Mutations in a minibinder against FlgN

The target is the FlgN protein from Bacillota.

Target sequence: MKERRICLSLKPIIDILEELLHLHVEFVDLSKTKTNVVKNGDVDTLSSIIARERKLSRKMEKVEKERQQYMATWFEANQPQKQEQTVTTLLSQVESEKDKEQLIELTTELVRTMAQLKQQEQLNRMLIQQSLQFVHFSLDLMNPTIESMNYGTDKEKQVRTKQSLFDSKV

Starting binder sequence: DLKELEELLEKALKAVDNASKKASSSDGSDDDDDEDDEAIKFIKIMLKKAKDFLKIIGEEMDDNLEEIIESILESI

This is the structural model for those sequences.
């Protein structure tokens, strides 16, 4: 007698994967907005976006932890000897073609959206690094001018400097 | 580096504050004072914007998004 130990529903895993996908889609949208905000130098809006992204990141961690806990429960009940408790491994155990197709679709979309998010955040990182380089360069140009403001209250030295420049050219 | 930029920025802000104090204590309503006041004002605005930007970037560099994404990808 061959008995299959499929005791728990796949609906909670499907629902959790749908929520993970929606959170990543929302994060992609915020990340695209961040790109424009960095280009425009809108620091106040950037601060607001970063705060929203941190809330999304915490929610993504919570939902992923729930998925892993349910996956562990599912494998303990149905395949207790399996060490790799991934969605890919779960797919090899699913008998329902409807559930299998839905899991494949969700997993494919999730991976595609996560790749999109990584690409957008890499672009944002490059833009931020360019902005930091511009700030550094601007500060370096300002240092001689700013030091001259403090020193420039001694107007006698300023006059001598201008005369020296005229004298040294042929 | 972000710390080097923050130190450079604070040095510039102190220098601008010192320049502003000297301008206030001088008996000068000359044309030169008008140009110096505008230059100091512009530099202060630019330095404040740079300070706000560096603070926000410090918060962005502390995020853990890549760790979250990689953890999910490994378990899929």
């Amino acid at each position: 007698m061959k008995e299959r130990r499929i005791c728990l529903s796949l609906k909670p895993i499907i629902d959790i994967l749908e929520e993970l996908l929606h959170l990543h889609v929302e994060f992609v949208d915020l990340s695209k907005t961040k790109t424009n905000v960095v280009k425009n130098g809108d620091v106040d809006t950037l601060s607001s976006i970063i705060a929203r992204e941190r809330k999304l990141s915490r929610k993504m961690e919570k939902v992923e932890k729930e998925r892993q806990q349910y996956m562990a429960t599912w494998f303990e009940a149905n395949q207790p000897q399996k060490q790799e408790q991934t969605v890919t491994t779960l797919l090899s155990q699913v008998e329902s073609e409807k559930d299998k197709e839905q899991l494949i679709e969700l997993t494919t979309e999730l991976v595609r959206t996560m790749a999109q998010l990584k690409q957008q955040e890499q672009l944002n990182r490059m833009l931020i690094q360019q902005s930091l380089q511009f700030v550094h360069f601007s500060l370096d140009l300002m240092n001689p001018t700013i030091e001259s403001m403090n020193y420039g209250t001694d107007k006698e030295k300023q006059v001598r400097t201008k005369q020296s420049l005229f004298d040294s050219k042929v | 580096d972000l710390k080097e930029l923050e130190e450079l920025l604070e040095k510039a802000l102190k220098a601008v504050d010192n320049a502003s104090k000297k301008a206030s204590s001088s008996d000068g309503s000359d044309d030169d004072d008008d140009e110096d006041d505008e230059a100091i004002k512009f530099i202060k605005i630019m330095l404040k914007k740079a300070k706000d930007f560096l603070k926000i970037i410090g918060e962005e560099m502390d995020d853990n998004l890549e760790e979250i994404i990689e953890s999910i990808l490994e378990s899929i």

All structures here are models, and every effect on binding is a computed estimate that no experiment has tested.

1. Q: Leu8, in the binder's first helix, rests against target Leu139. Could L8V weaken the interaction?
A: Unlikely; predicted binding stays similar. The shorter valine only grazes Leu139, and binder Leu5 loses target Leu132, so these contacts seem to contribute little. The starting design remains the running best.

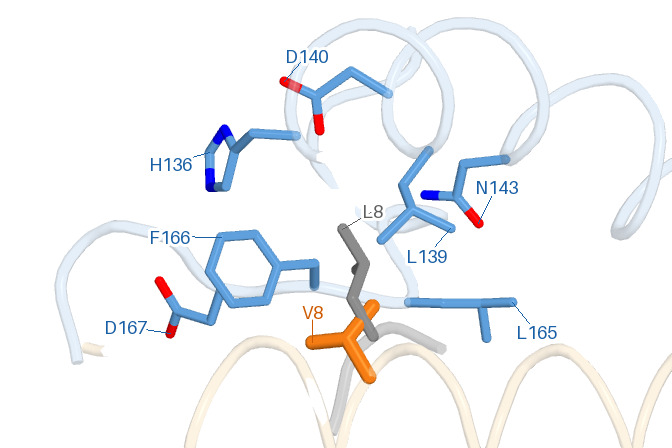
L8V near target His136, Leu139 and Asp140, with the old side chain in gray, the new one in orange and target residues in blue. These views use one predicted model apiece and draw its polar contacts as dashes; the text follows the consensus of the predictions, so the two can differ.

2. Q: Binder Ala23, in helix 1, has no lasting target contact, while Asp63, in helix 2, lies near the likewise negative target Glu121. Assess whether A23L/D63L damages binding.
A: It doesn't; predicted binding improves, and this variant becomes the running best. Leu23 makes no lasting contact either, but Leu63 lies against target Glu53 and Arg54. Replacing charge repulsion with nonpolar packing plausibly helps, though neither mutation is tested alone.

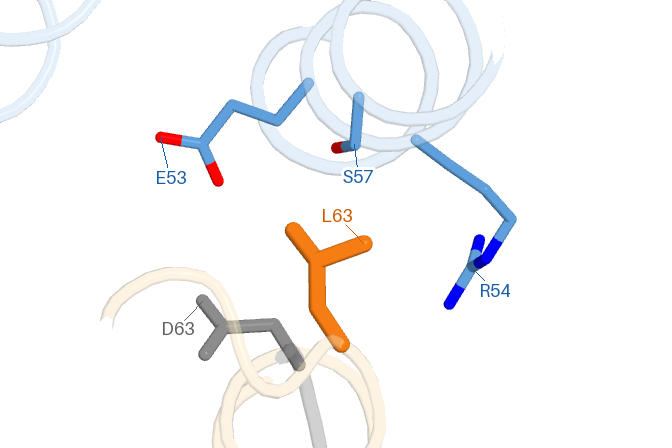
D63L beside target Glu53, Arg54 and Ser57.

3. Q: Binder Leu8 now only brushes target His136 and Leu139. Glu60, in binder helix 2, forms a salt bridge with target Lys34 and touches Ile50, but sits near the acidic Glu53 and Glu121. If the binder carried L8S/E60N, would binding get stronger?
A: No, it is expected to stay about the same, and the variant is set aside. Ser8 grazes Leu139, while Asn60 hydrogen-bonds to Lys34 and still touches Ile50. Losing the salt bridge may offset the relief from repulsion.

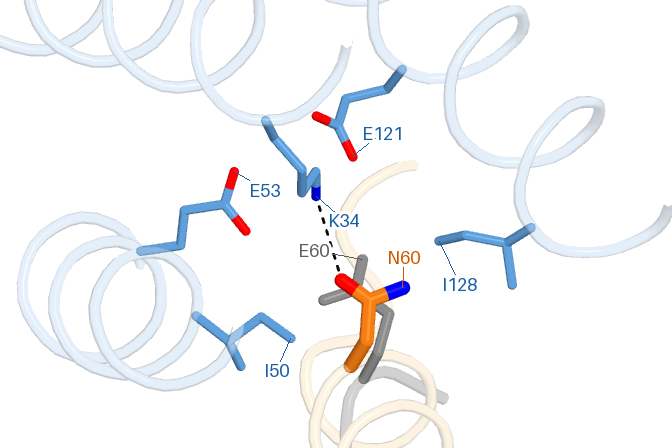
E60N among target Lys34, Ile50, Glu53 and Glu121.

4. Q: Ile68, in binder helix 3, leans on target Glu61. Could I68V weaken the interaction?
A: Unlikely; modelled binding is similar. Valine still reaches Glu61, which suggests that isoleucine's extra carbon is dispensable. The running best is unchanged.

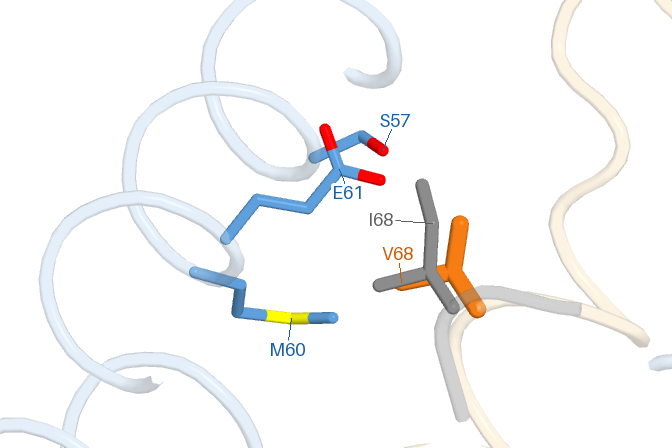
I68V near target Ser57, Met60 and Glu61.

5. Q: Leu9, in binder helix 1, packs against target Leu139, and Leu47, in helix 2, lightly touches target Leu139 and Met142. Assess whether L9R/L47A damages binding.
A: It does; predicted binding suffers, and the variant is dropped. Arg9 merely grazes target Leu132, and Ala47 has no stable contact. The binder shifts, its Leu5 leaving target Val135 and His136 for Gln129. Removing two leucines from a nonpolar patch may be the cost, but their shares cannot be separated.

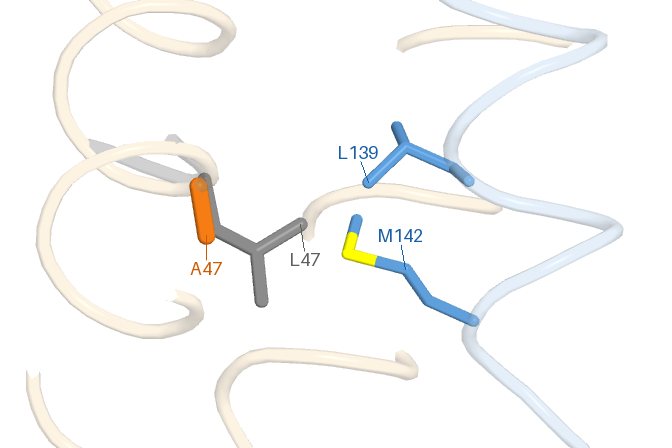
L47A near target Leu139 and Met142.

6. Q: Phe53, in binder helix 2, covers target Val43, Leu46, Ser131 and Leu132, and binder Glu60 pairs with target Lys34. If the binder carried F53L/E60D, would binding get stronger?
A: No, it is predicted to weaken instead, so neither mutation is kept. Leu53 retains only Ser131, whereas Asp60 keeps the salt bridge, the Ile50 contact and the acidic neighbours. Loss of the broad aromatic ring is the likelier cause, though it is not isolated.

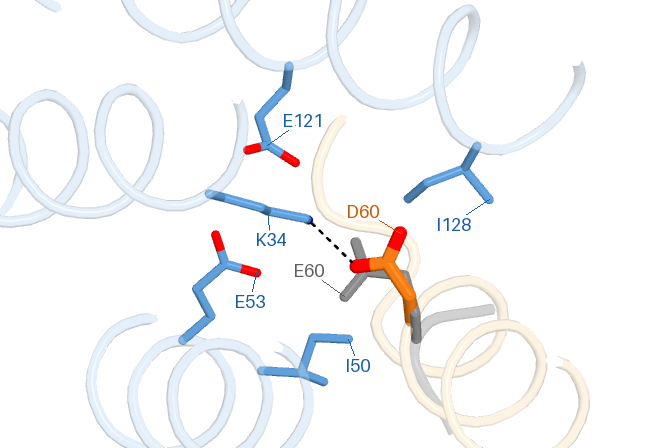
E60D among target Lys34, Ile50, Glu53 and Glu121.

7. Q: Ala15, in binder helix 1, hydrogen-bonds through its backbone to target Asn150. Could A15K weaken the interaction?
A: Unlikely; the model indicates stronger binding, and this becomes the running best. Lys15 keeps that bond, lies along target Ile146 and Glu147, and forms a salt bridge with Glu147. Lysine probably suits the site because its long stem packs while its positive tip meets an acid.

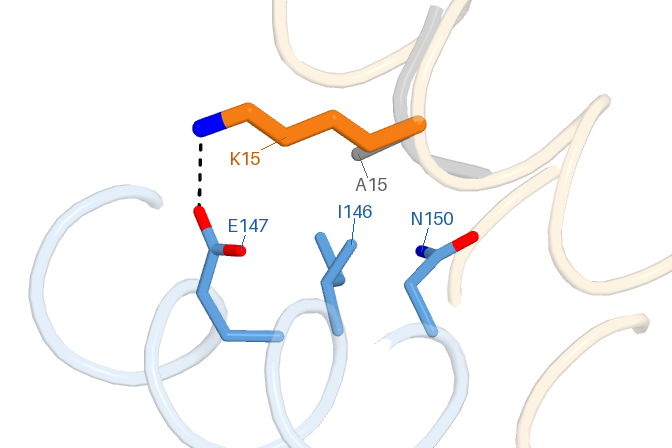
A15K beside target Ile146, Glu147 and Asn150.

8. Q: Asp52, in binder helix 2, makes only glancing contact with target Val43. Assess whether D52K damages binding.
A: It doesn't; predicted binding is stable. Lys52 settles against Val43 and forms a salt bridge with target Asp44, yet brings no clear gain, perhaps because water competes for these charges. The mutation is not carried forward.

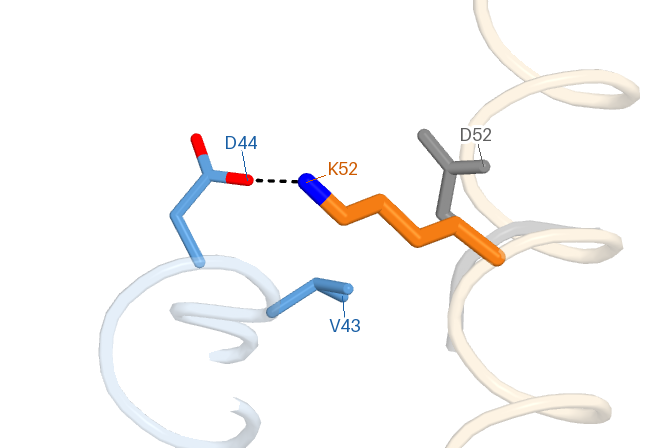
D52K beside target Val43 and Asp44.

9. Q: Binder Glu60 still contacts target Lys34 and Ile50, close to the negative Glu53 and Glu121. If the binder carried E60Y, would binding get stronger?
A: Yes, it is predicted to, making this the running best. Tyr60 packs against target Lys34, Ile50, Arg125 and Ile128 and hydrogen-bonds to Glu121, turning a repelling neighbour into a partner. Since the variant with neutral Asn60 gained nothing, the ring's packing and reach probably matter beyond the removal of charge.

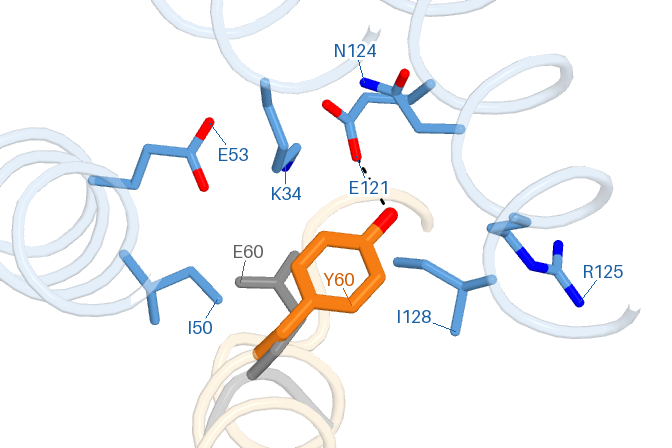
E60Y among target Lys34, Ile50, Glu121, Arg125 and Ile128.

10. Q: Binder Tyr60 makes the contacts just described, and Glu70, in binder helix 3, forms a salt bridge with target Lys118. Could Y60R/E70P weaken the interaction?
A: Yes, predicted binding falls sharply, and the variant is discarded. Arg60 holds only target Ile50, and Pro70 has no lasting contact. Binder Ser75 and Ile76 also lose hydrogen bonds to target Arg67, Gln68 and Val87. Proline may distort helix 3, and arginine may be unwelcome near target Lys34 and Arg125; either or both could be responsible.

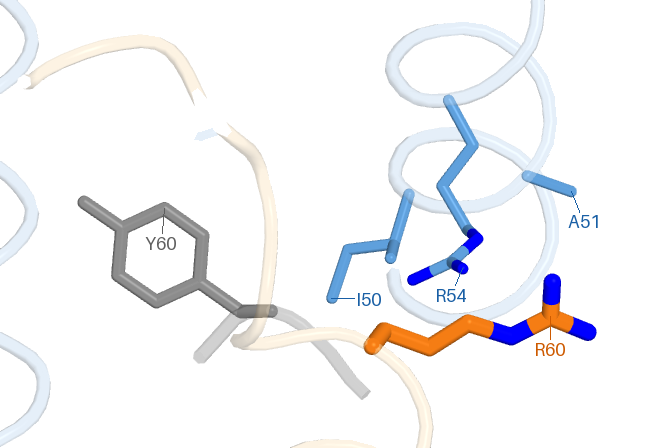
Y60R near target Ile50, Ala51 and Arg54, with the old binder overlaid on the new pose.

11. Q: Binder Leu8 brushes target His136 and Leu139, while Ile56, in binder helix 2, sits against target Val43, Leu46 and Ser47. Assess whether L8K/I56V damages binding.
A: It doesn't; computed binding holds steady. Lys8 lies against Leu139, and Val56 keeps Leu46 and Ser47 but loses Val43. The changes may be minor or may cancel, and neither is kept.

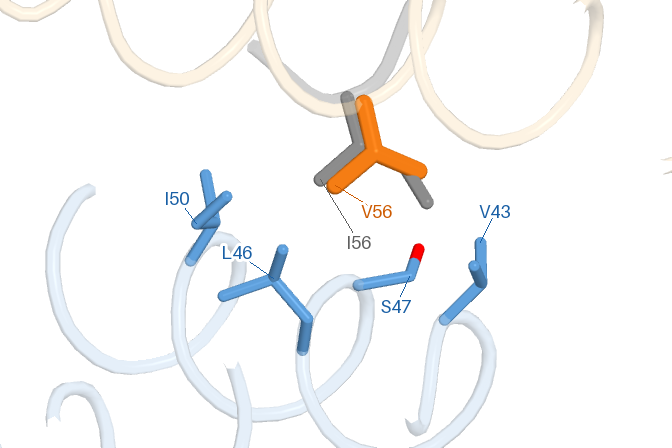
I56V near target Val43, Leu46, Ser47 and Ile50.

12. Q: Binder Ile56 again starts against target Val43, Leu46 and Ser47. If the binder carried I56V alone, would binding get stronger?
A: No, it is expected to stay about the same. Here valine keeps all three contacts, so a slightly smaller branched side chain appears sufficient. The running best retains Ile56.

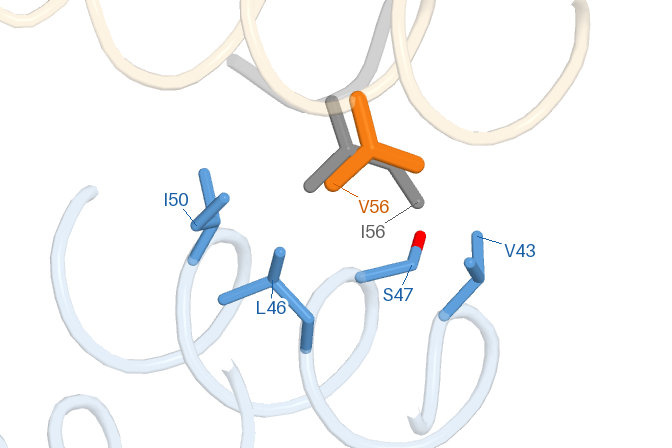
I56V on its own, beside target Val43, Leu46, Ser47 and Ile50.

13. Q: Binder Leu8 skims target His136 and Leu139, and Asp62, in binder helix 2, skims target Arg54. Could L8K/D62E weaken the interaction?
A: Unlikely; predicted binding stays similar, and the variant is set aside. Lys8 forms a salt bridge with target Asp140, while Glu62 has no stable partner. Variants with valine, serine or lysine at position 8 have all made little difference, suggesting a tolerant site.

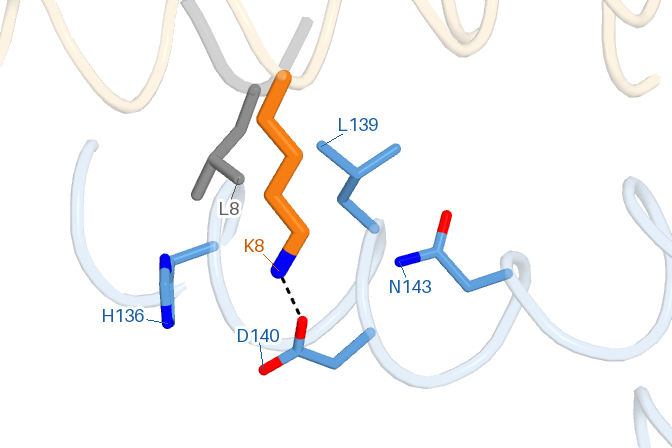
L8K near target His136, Leu139 and Asp140.

14. Q: Asp1, at the binder's N-terminus, has no lasting target contact. Assess whether D1E damages binding.
A: It doesn't; modelled binding is stable. Glu1 has the same charge and is equally unengaged, which probably explains the lack of effect. The running best stands.

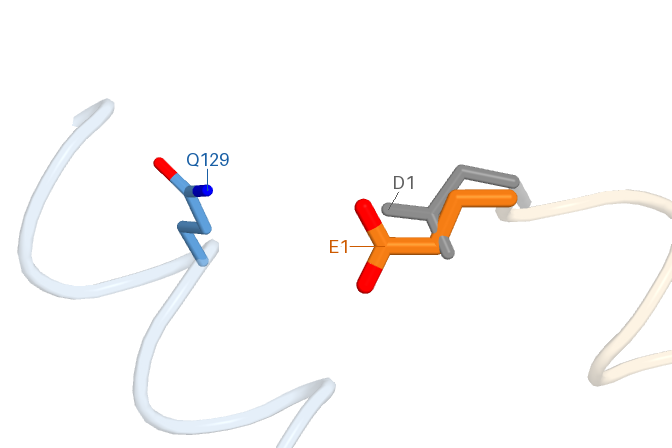
D1E with target Gln129.

15. Q: Leu54, in binder helix 2, only just reaches target Leu132. If the binder carried L54D, would binding get stronger?
A: No, it is predicted to become much weaker, and Leu54 stays. Asp54 also grazes Leu132, but the binder shifts and its Ile76 loses target Leu110. The local contacts do not explain so large a drop. A charge in nonpolar surroundings, or disturbed packing between the binder's own helices, might.

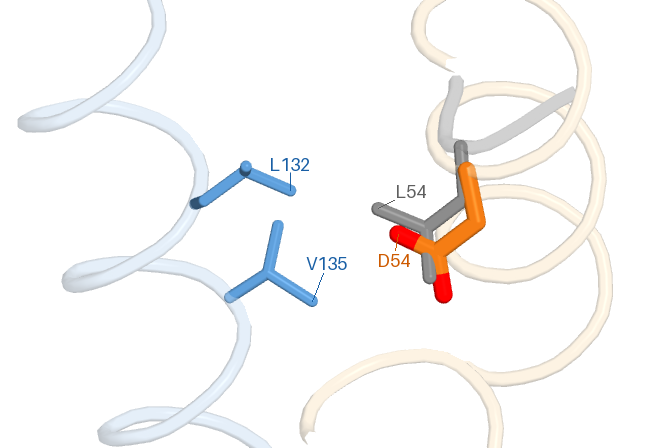
L54D near target Leu132 and Val135.

16. Q: Binder Ile56 rests on target Val43, Leu46 and Ser47, and binder Asp62 brushes target Arg54. Could I56V/D62E weaken the interaction?
A: Unlikely; predicted binding is similar, and the variant is not kept. Val56 preserves all three contacts, and Glu62 finds no stable partner. Binder Glu59 loses its backbone hydrogen bond to Arg54 and binder Ile43 leaves target Met149, apparently at little cost.

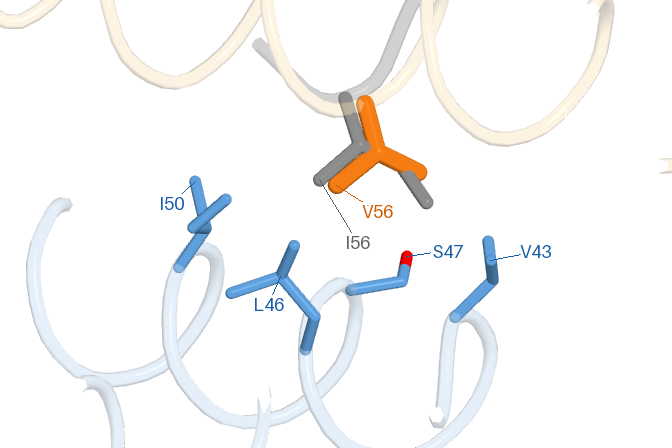
I56V beside target Val43, Leu46 and Ser47 in the I56V/D62E variant.

17. Q: In binder helix 1, Leu9 packs against target Leu139, while Ser20 has no lasting target contact. Assess whether L9T/S20L damages binding.
A: It doesn't; predicted binding improves, giving a new running best. Thr9 only grazes target Leu132, and Leu20 stays unengaged, so their own contacts do not explain the gain. Helix 1 seems to reseat: binder Leu5 trades target Val135 and His136 for Ile128 and Gln129, and binder Leu8 gains Leu132. Similar changes accompanied the predicted loss with L9R/L47A, however, so this rearrangement is no guarantee, and neither mutation can be credited alone.

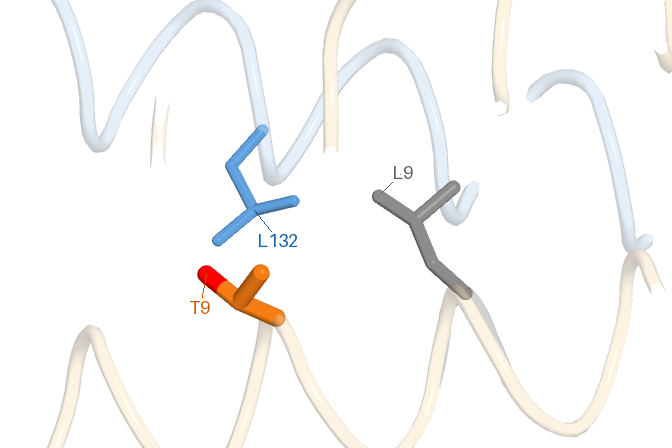
L9T near target Leu132, with the old binder overlaid on the new pose.

18. Q: Ile43, in binder helix 2, contacts target Ile146 and Met149. If the binder carried I43F, would binding get stronger?
A: No, it is expected to stay about the same, so Ile43 remains. The larger ring adds target Met142 and Thr145, but binder Ile40 loses Met149. Packing may simply be redistributed.

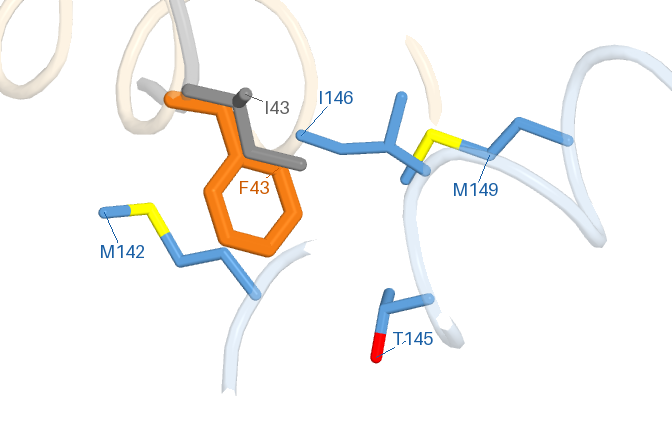
I43F among target Met142, Thr145, Ile146 and Met149.

The overall best is variant 17, which carries L9T/A15K/S20L/A23L/E60Y/D63L. It is predicted to bind far better than the starting design, and its interface is modelled with confidence.

Final binder sequence: DLKELEELTEKALKKVDNALKKLSSSDGSDDDDDEDDEAIKFIKIMLKKAKDFLKIIGEYMDLNLEEIIESILESI

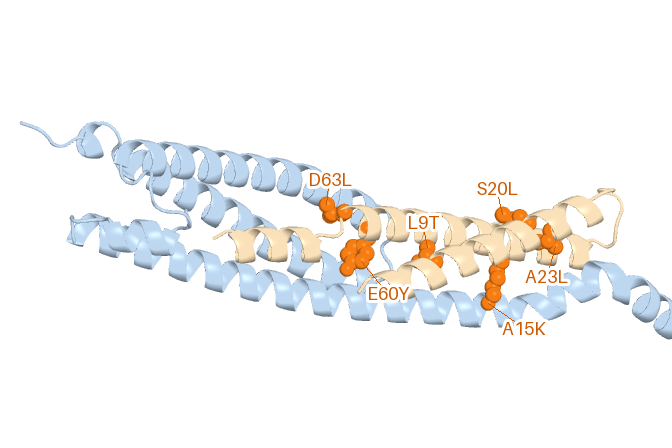
The whole final complex, with the target in pale blue, the binder in pale orange and the side chains that differ from the start as orange spheres.

Against FlgN, the predictions favor nonpolar and aromatic side chains along binder helix 2. These include a broad ring at 53, over target Val43, Ser131 and Val135; isoleucine or valine at 56; Ile57 against target Ile128 and Leu132; and tyrosine at 60, which in the final model lies on target Arg125 and Ile128. Leucine fits at 63, although it arrived with a second mutation, and is worth keeping at 54 despite its faint target contact.

In helix 1, the predictions favor lysine at 15, within reach of a target acid. Its partner in the final model is Asp140, while binder Lys22 pairs with target Glu147 and binder Leu23 reaches target Ile146. Thr9 and Leu20 are supported only as a pair. Helix 3 sets Leu65, Ile69, Ile72 and Leu73 against target Phe27, Leu117, Met60 and Met114, with binder Glu66 and Glu70 bridging to target Arg125 and Lys118, though most of these positions were never varied.

The predictions argue most strongly against aspartate at 54 and the pair Y60R/E70P, and also against L9R/L47A and F53L/E60D. The substitutions tried at 1, 8, 43, 52, 56, 62 and 68 change predicted binding little, even where they add a salt bridge or extra packing.